Antibody design against a DsrE/DsrF family protein

The target was an intracellular sulfur oxidation DsrE/DsrF family protein from Sphingomonadales.

Target sequence (residues written without a prefix): MRILIAAIALGFAGASLAQTPAVPSNPTPKDIPGAMERPDPSLRYRILFDVSEPNADKTKPHQTLRRAAAMLNAMAANGVRPAAGDIAIVVHGAPDVNLLTDAAHQKRFGTPNPSRQLLEDLAKAGVSVRICGQSYLGHGYARDELHPAVQLDLMAMTTIANLMARGYGVVRDD

Starting Fv (heavy chain H: and light chain L:, each numbered sequentially): VH: EVKLEESGGGLVQPGGSMKLSCVASGFTFKDYVVNWVRQSPEKGLEWVAEIDISEYFDVTYYAESVKGRFTISSDKSKRSVYLQMNNLRAEDTGIYFCSLIILDLEYWGQGTLVTVSS VL: QAVVTQESALTTSPGETVTLTCRSSTGAGISSGYVNWVQEKPDHLFTGLIGGGNKRVPGVPARFSGSLIGDKAALTITGAQTDDEAIYFCALSFINGRVFGGGTKLTVL

The two are predicted to dock like this:
């Protein structure tokens, strides 16, 4: 009976997993039939995204947040869900605006934060989102202007160094 | 130098179909936005459709006046964006421009004329 | 949906400073980060001027600048030239689309 259930689950795994995105506010990349490299459930993924480039379009969610979400959705479609905290996003400089509450973003820029829903869905998926304390101070942000899901760190460089020392691989947004 | 070139305009009868193309070159960015905008004497500049291009997926938006009739798409390997226009109406007549937004900067093509008349 | 309002026409003289304004009916999206300025010359020649509220498109003369004045976006031409005679549009960008103003016809006499 368990072997039959496992065989049935394997027979439907692709379709069932494709219907359950890890980050629902972001599209899932199209599947590539016959792709040789796929997300691997035997691996422990520890990935940090180093984010310092401004938004490609200020009216859209930040492109690196969308790329991280796409990665998580592709992983979920292939039976991989990284543990909480194993995927980190470290933001510093101009893109810090993507980490504000809607109210703070409205006050400063006249619109709600285009990245807010994506930020929340990333956090719900277990992604650790951090802001550089040095750039936070440079912008003159107050702590209540940051979205509650965002962790305030001392400095992006030391956060990145700590995560690398803990075995995280680095993805640069370029 | 960023360059945009529209093509595919012409004369079409009401209820007909037409496909516009926009070829964009002179940049290497993976994330950018392409819009179709039309100009007519009656309405001035009117936004029609948008494709928000990302490395792994695209997101599309449409003006209410064209929803269900127009489809925007891309072919990244050809650096091209398309506007499939179905069930055309006289009110769709105008000069159609593609515009490209990269890092908040906007670039325009020369336009292609679409005339919908019997 | 927001309505974008611009002056219908302005007249200036060569060498003078002129300011064009752009306002949203709801106030939404006027911050310098969401307004683009576009110039139209005959025959239907559109050129992007200012994006992100204050960034000049490469090749646009330095006399063109973007800013905020109160609750309006502004395009300023410092030292207007006769070939600046054109129609100037502002565009507000939202996550799900764009809204253009009616355009300002600038005459330089």
């Amino acid at each position: 009976m368990r072997i039959l259930i496992a065989a049935i689950a394997l027979g439907f795994a692709g379709a069932s997993l494709a219907q359950t995105p890890a980050v629902p506010s972001n599209p899932t990349p199209k599947d590539i039939p016959g792709a040789m490299e796929r997300p691997d459930p035997s691996l422990r993924y520890r990935i940090l995204f180093d984010v310092s480039e401004p938004n490609a379009d200020k009216t859209k969610p930040h492109q690196t947040l969308r790329r991280a979400a796409a990665m998580l959705n592709a992983m979920a479609a292939n039976g991989v869900r990284p543990a909480a905290g194993d995927i980190a996003i470290v933001v510093h400089g101009a893109p810090d605006v993507n980490l504000l509450t809607d109210a703070a973003h409205q006050k400063r820029f006249g619109t709600p934060n285009p990245s807010r829903q994506l930020l929340e869905d990333l956090a719900k998926a277990g992604v650790s989102v951090r802001i550089c304390g040095q750039s936070y101070l440079g912008h003159g942000y107050a702590r209540d202007e940051l979205h509650p899901a965002v962790q305030l760190d001392l400095m992006a460089m030391t956060t990145i160094a700590n995560l690398m020392a803990r075995g995280y691989g680095v993805v640069r947004d370029d | 130098e960023v360059k945009l070139e529209e093509s595919g305009g012409g004369l079409v009868q009401p209820g007909g179909s037409m496909k516009l193309s926009c070829v964009a070159s002179g940049f290497t960015f993976k994330d950018y936005v392409v819009n179709w905008v039309r100009q007519s004497p009656e309405k001035g500049l009117e936004w029609v459709a948008e494709i928000d291009i990302s490395e792994y997926f695209d997101v599309t938006y449409y003006a209410e006046s064209v929803k269900g009739r127009f489809t925007i798409s891309s072919d990244k390997s050809k650096r091209s964006v398309y506007l499939q226009m179905n069930n055309l109406r006289a009110e769709d007549t105008g000069i159609y421009f593609c515009s490209l937004i990269i890092l908040d900067l906007e670039y325009w093509g020369q336009g292609t004329l679409v005339t919908v008349s019997s | 949906q927001a309505v974008v309002t611009q002056e219908s026409a302005l007249t200036t003289s060569p060498g003078e400073t002129v300011t064009l304004t752009c306002r949203s009916s709801t106030g939404a999206g006027i911050s310098s980060g969401y307004v683009n300025w576009v110039q139209e010359k005959p025959d239907h020649l559109f050129t992007g001027l200012i994006g992100g509220g204050n960034k000049r498109v490469p090749g646009v003369p330095a006399r063109f600048s973007g800013s905020l004045i109160g609750d309006k976006a502004a395009l300023t031409i410092t030292g207007a030239q006769t070939d600046d005679e054109a129609i100037y549009f502002c565009a507000l960008s939202f996550i799900n689309g764009r809204v253009f103003g009616g355009g300002t016809k600038l005459t330089v006499l």

All structures and binding changes described here were computed predictions, not observations.

1. The substitution H:L103M changed a CDR-H3 leucine whose backbone was hydrogen-bonded to that of A56. In this mutant, the predicted hold on the target was stronger, and it became the working design. Methionine kept the hydrogen bond and also rested against A56, probably because its longer, flexible side chain fitted more closely around the small alanine.

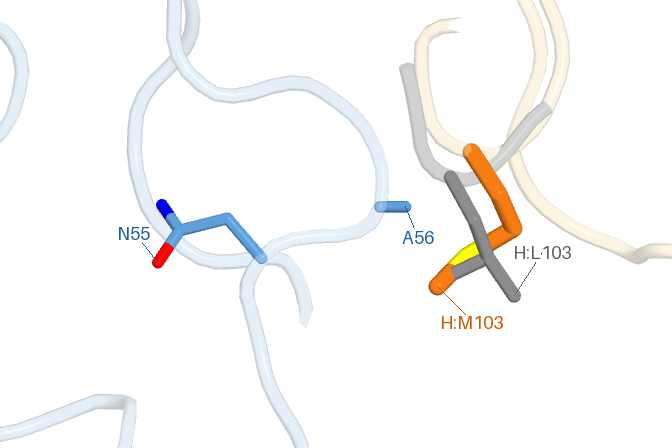
H:L103M near N55 and A56, with the old side chain gray, the new one orange and target residues blue. Only one of the repeated predictions is pictured each time, with dashes for its possible hydrogen bonds; some don't hold up in repeat predictions, and the text doesn't count them.

2. Next came H:D104E/L:F94L. H:D104, in CDR-H3, lay against K58 and hydrogen-bonded to its backbone, close to the like charge of D57; L:F94, in CDR-L3, grazed T59 and K60. Introducing the pair brought a large decline in predicted binding, and it was dropped. The complex could not be modelled reliably, so the contacts offered no explanation and neither substitution could be singled out.

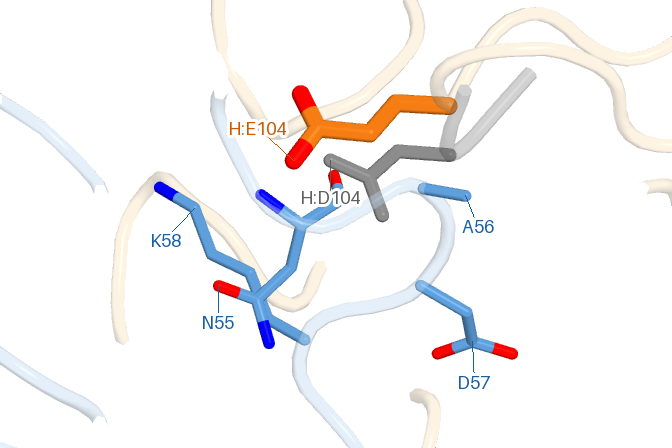
H:D104E beside the target stretch from N55 to K58.

3. Both substitutions of H:F29K/H:V33L fell in CDR-H1, where H:F29 had no lasting target contact and H:V33 only brushed D57 and K60. When they entered the working design, predicted binding improved, and both were kept. H:K29 still made no lasting contact, but H:L33 sat firmly against D57 and K60, and L:K55 no longer lay near the like charge of K58. The larger leucine plausibly filled a gap, although it was not tested alone.

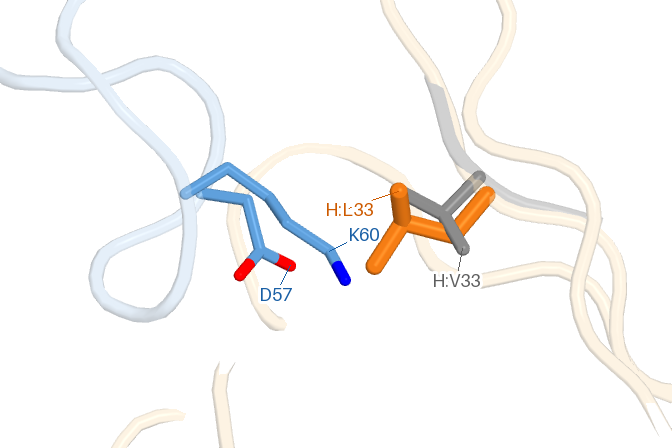
H:V33L with D57 and K60.

4. H:L33V/L:I95P replaced the leucine lying against D57 and K60, along with a CDR-L3 isoleucine that leaned on P114 and hydrogen-bonded to K60 through its backbone. Swapping these in left a weaker predicted binder, which was set aside. Valine merely grazed D57, and proline kept the hydrogen bond but lost P114. H:V59 parted from P27, L:S31 lost its hydrogen bond to F109, and L:K55 again neared K58. Looser packing at either site could have contributed.

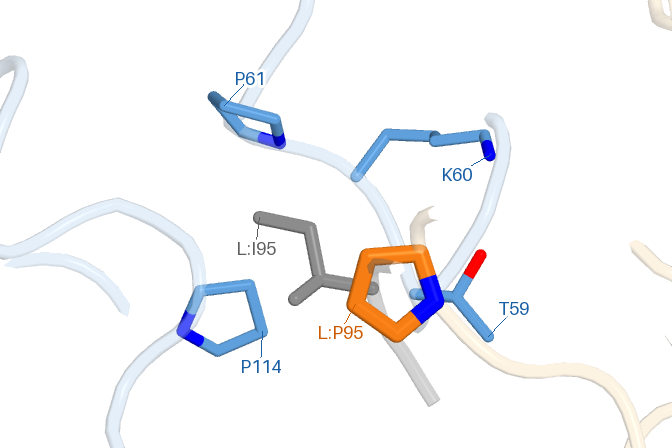
L:I95P among T59, K60, P61 and P114.

5. In H:D31N/H:F57W, the outgoing CDR-H1 aspartate had formed a salt bridge with R67, and the CDR-H2 phenylalanine had nestled among N26, P27, R66 and A70. The computed verdict was much looser binding, so the working design stood. H:N31 touched Q63 and made no salt bridge, while H:W57 gained R67 but lost N26. Removing a negative charge beside the arginine-bearing helix was a likely cost, though the bulkier ring may also have fitted poorly.

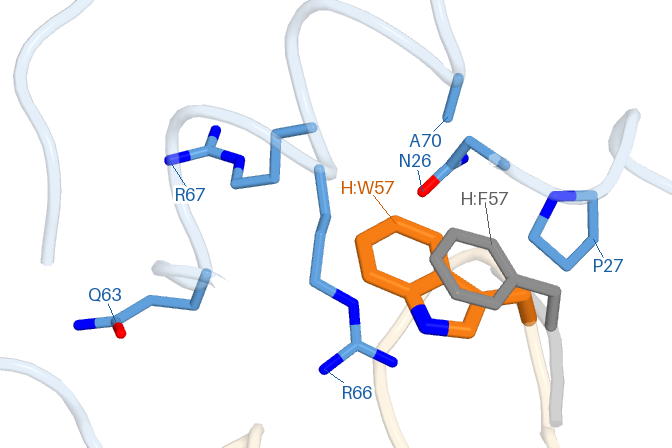
H:F57W with N26, P27, R66, R67 and A70.

6. H:D52F/L:G29D altered a CDR-H2 aspartate that contacted K60 and formed a salt bridge with R66, plus a CDR-L1 glycine that had shared a backbone hydrogen bond with G110 in the starting design. The mutant was predicted to fall far behind the working design and was discarded. No dependable structure emerged. Phenylalanine could not have supplied the salt bridge, and replacing glycine may have strained the loop, but both explanations remained conjecture.

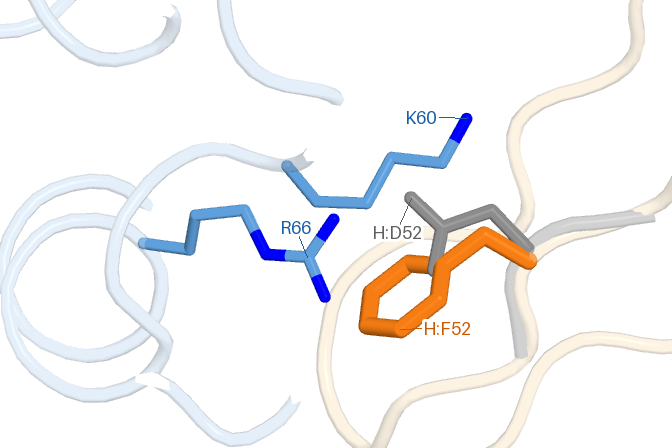
H:D52F laid onto the earlier design's pose, near K60 and R66.

7. H:D31Y/H:L33Q exchanged the acidic partner of R67 and the leucine against D57 and K60. The modelled hold on the target was weaker, and neither substitution was retained. Tyrosine met A56 and Q63, while glutamine preserved the leucine's contacts. L:S93 gained T59, but H:Y56 lost P29 and H:M103 no longer rested against A56. As in mutant 5, the missing salt bridge was a plausible cause, here confounded with a more polar residue at H:33.

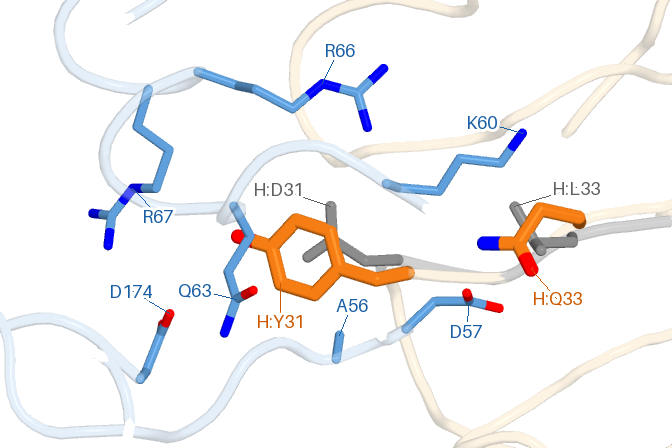
H:D31Y/H:L33Q with A56, D57, K60, Q63 and R67.

8. H:D58E/H:E106D changed the lengths of two acidic side chains. H:D58, in CDR-H2, skimmed P27, and H:E106, in CDR-H3, had no persistent target contact. Introducing them gave an improvement in predicted binding, and this mutant became the working design. The new residues touched the target no more than the old ones had, so the contacts did not explain the gain.

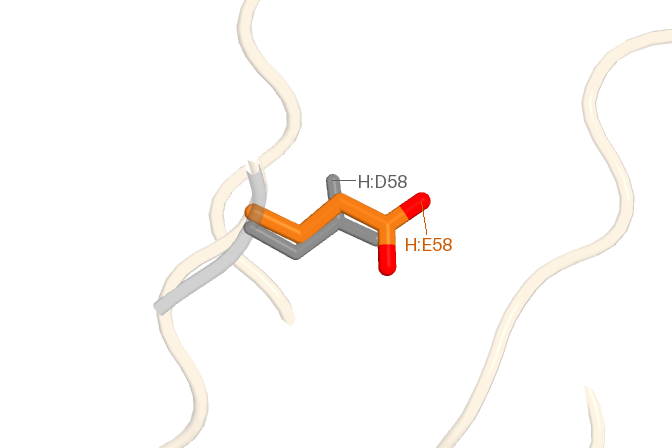
H:D58E, with no target residue close enough to be drawn.

9. L:G33K/L:S93L enlarged a CDR-L1 glycine that just reached K58 and a CDR-L3 serine that just reached T59. With these in the working design, predicted binding declined, and they were dropped. Lysine lay against K58 and F109, leucine still only grazed T59, and L:Y34 lost its hydrogen bond to T111. That loss, or a positive charge placed beside K58, may have outweighed the added contact.

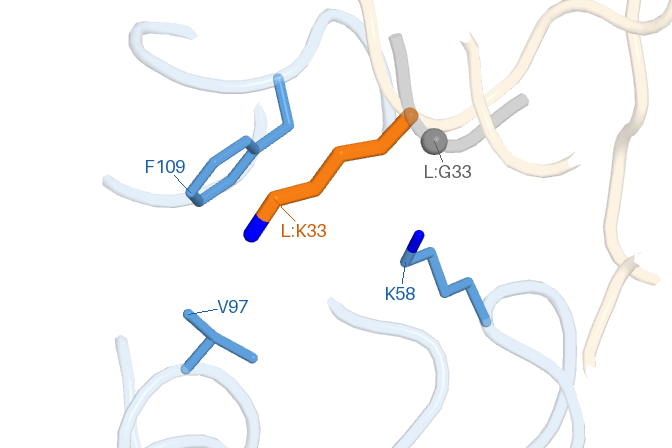
L:G33K with K58, V97 and F109.

10. H:D52E/L:I95P lengthened the acid that contacted K60 and paired with R66, and replaced the isoleucine whose backbone bonded to K60. The swap left a weaker predicted binder and was not kept. These interactions all survived, and glutamate also leaned on R66. However, although H:Y61 gained K60, L:Y34 lost its grip on T111, and the F109 contact passed from L:S31 to L:S32. Either the longer acid or the rigid proline may have shifted the light chain's fit.

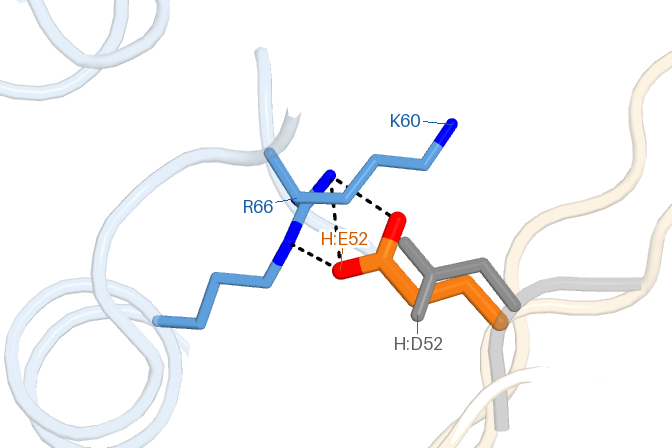
H:D52E with K60 and R66.

11. H:L33V/L:I95T again replaced the leucine against D57 and K60 and the isoleucine backbone-bonded to K60. The computed verdict was looser binding, leaving the working design unchanged. Threonine kept the K60 bond and added one to the backbone of T59, and H:D104 gained a backbone bond with A56. Valine touched D57 but not K60. The new hydrogen bonds apparently failed to compensate for the shorter side chain at H:33.

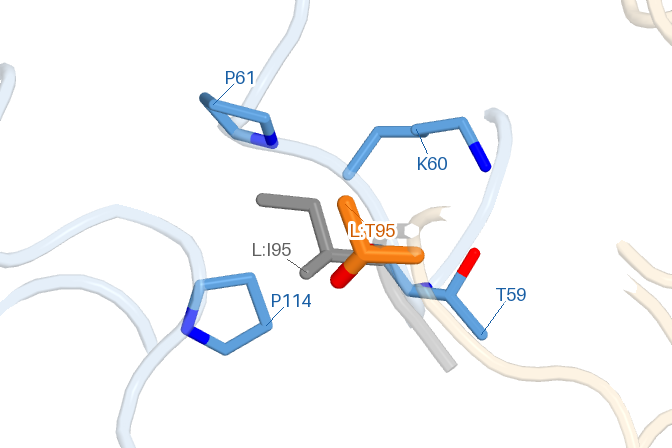
L:I95T with T59, K60, P61 and P114.

12. The single substitution H:L33H tested that same leucine, against D57 and K60, on its own. It came out far behind the working design in the prediction and was rejected. Histidine hydrogen-bonded to D57 and still touched K60, so the contacts alone did not account for so large a loss. A rigid, polar ring probably suited this space less well than leucine, consistent with the decline when glutamine was present.

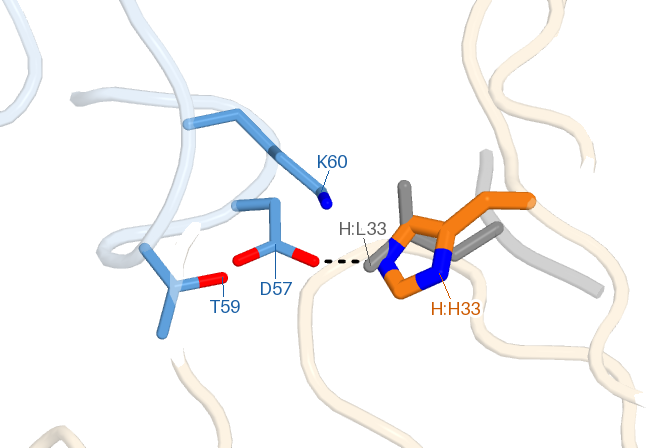
H:L33H with D57, T59 and K60.

13. L:G33L/L:I95T replaced the glycine that grazed K58 and the isoleucine backbone-bonded to K60. The predicted hold was essentially unchanged, and the working design was retained. Leucine lay against K58 and F109, threonine again bonded to T59 and K60, and H:D104 gained a salt bridge with K58. These extra contacts brought no net benefit. Unless the two effects cancelled, threonine was tolerated, pointing to valine as the liability in mutant 11. Bulk at L:33 likewise seemed acceptable when uncharged.

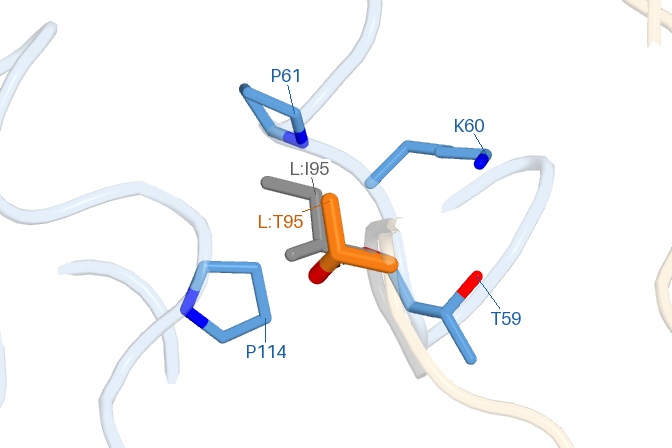
L:I95T near T59, K60, P61 and P114.

14. H:D104G/L:G27P changed the aspartate that engaged K58 while lying near D57, and a CDR-L1 glycine without regular target contact. Introducing both brought a decline in predicted binding, and neither was kept. H:G104 only brushed A56 and D57, and proline made no lasting contact. H:L33 also lost D57, and H:E55 lost a salt bridge with R67. Holding K58 may have been worth more than relieving repulsion from D57, although an indirect effect of proline was possible.

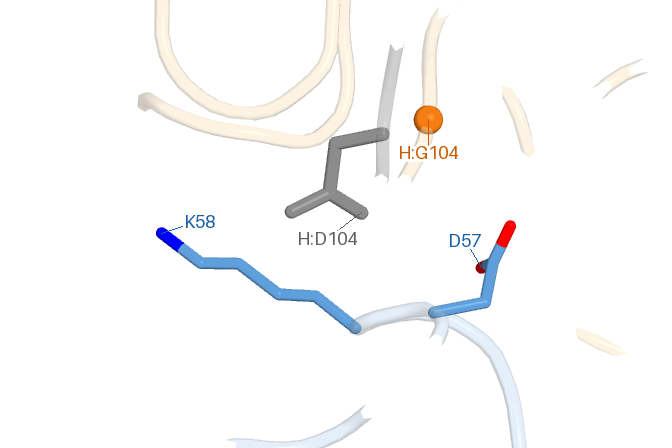
H:D104G with D57 and K58.

15. H:F57N/L:S31Y replaced the ring set among N26, P27, R66 and A70, and a CDR-L1 serine resting on F109. When the pair was introduced, predicted binding declined sharply, and it was abandoned. Tyrosine spread across R108, F109 and G110, but asparagine retained only P27, and H:M103 lost its backbone bond to A56. The small amide probably left the phenylalanine's niche underfilled, though tyrosine could have shared the blame.

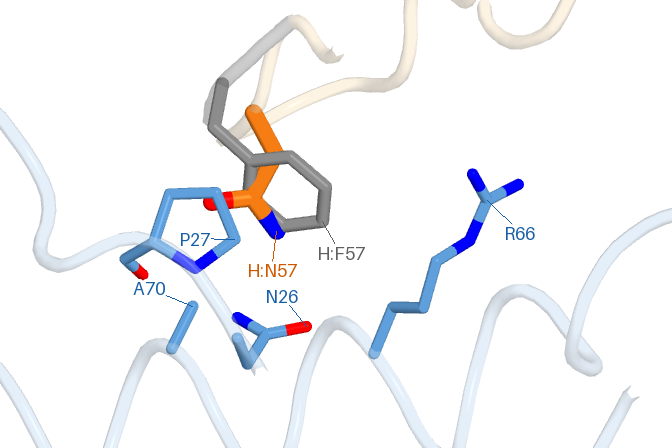
H:F57N with N26, P27, R66 and A70.

16. In H:S54N/L:Y34K, the original CDR-H2 serine had skimmed R66. The CDR-L1 tyrosine had lain against K58, T59 and T111, hydrogen-bonding to T111 and the K58 backbone. The exchange left a much weaker predicted binder, which was discarded. Asparagine still skimmed R66. Lysine kept the T111 hydrogen bond but lost the close fit there and the bond to K58. The salt bridge between H:E55 and R67 vanished, and L:S32 took over F109 from L:S31. Trading a ring for a positive charge near K58 seemed the likelier cause.

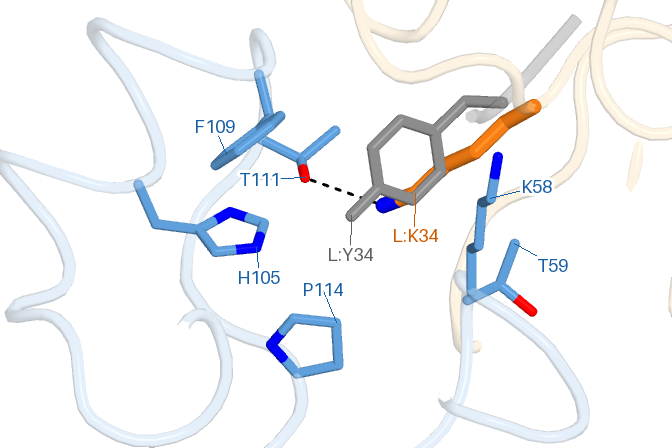
L:Y34K with K58, T59, F109 and T111.

17. L:Y34R changed only the tyrosine that engaged K58, T59 and T111. The computed verdict was far looser binding, and the working design stood. Arginine preserved both hydrogen bonds but no longer lay against K58, and F109 again passed from L:S31 to L:S32, which also bonded to its backbone. Together with mutant 16, this suggested that hydrogen bonds were insufficient here and that a neutral ring suited the neighbourhood of K58 better than a cation.

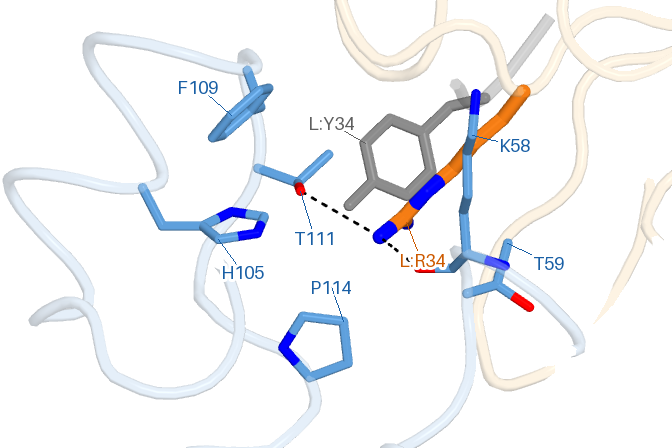
L:Y34R with K58, T59, F109 and T111.

The best design overall was mutant 8, carrying H:F29K/H:V33L/H:D58E/H:L103M/H:E106D. It was predicted to bind far better than the starting Fv, with a confidently modelled interface.

Final sequence: VH: EVKLEESGGGLVQPGGSMKLSCVASGFTKKDYLVNWVRQSPEKGLEWVAEIDISEYFEVTYYAESVKGRFTISSDKSKRSVYLQMNNLRAEDTGIYFCSLIIMDLDYWGQGTLVTVSS VL: QAVVTQESALTTSPGETVTLTCRSSTGAGISSGYVNWVQEKPDHLFTGLIGGGNKRVPGVPARFSGSLIGDKAALTITGAQTDDEAIYFCALSFINGRVFGGGTKLTVL

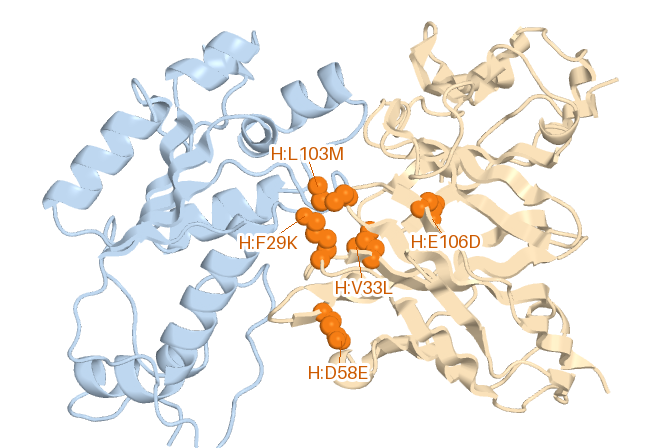
The final complex, with the target pale blue, the binder pale orange and side chains that differ from the start as orange spheres.

The predictions favored a binder that met the target's basic residues with acids: H:D31, H:D52 and H:E55 against R66 and R67 on the helix, and H:E50 against K60. Beside these, phenylalanine at H:57 occupied the niche formed by N26, P27, R66 and A70, flanked by H:Y56 and H:V59. Along the loop from A56 to K60, the preferred residues were methionine at H:103, leucine at H:33, aspartate at H:104 and tyrosine at L:34, which also reached T111. The backbone of L:95 held K60, apparently with either isoleucine or threonine, and L:S31 rested on F109.

The clearest things to avoid, each tested alone, were histidine at H:33 and arginine at L:34. Paired substitutions also argued, less decisively, against valine or glutamine at H:33, lysine near K58, proline at L:95, and replacing H:D31, H:D52, H:F57 or H:D104. Overall, the predictions favored close nonpolar fit and preserved salt bridges over simply adding hydrogen bonds or bulk.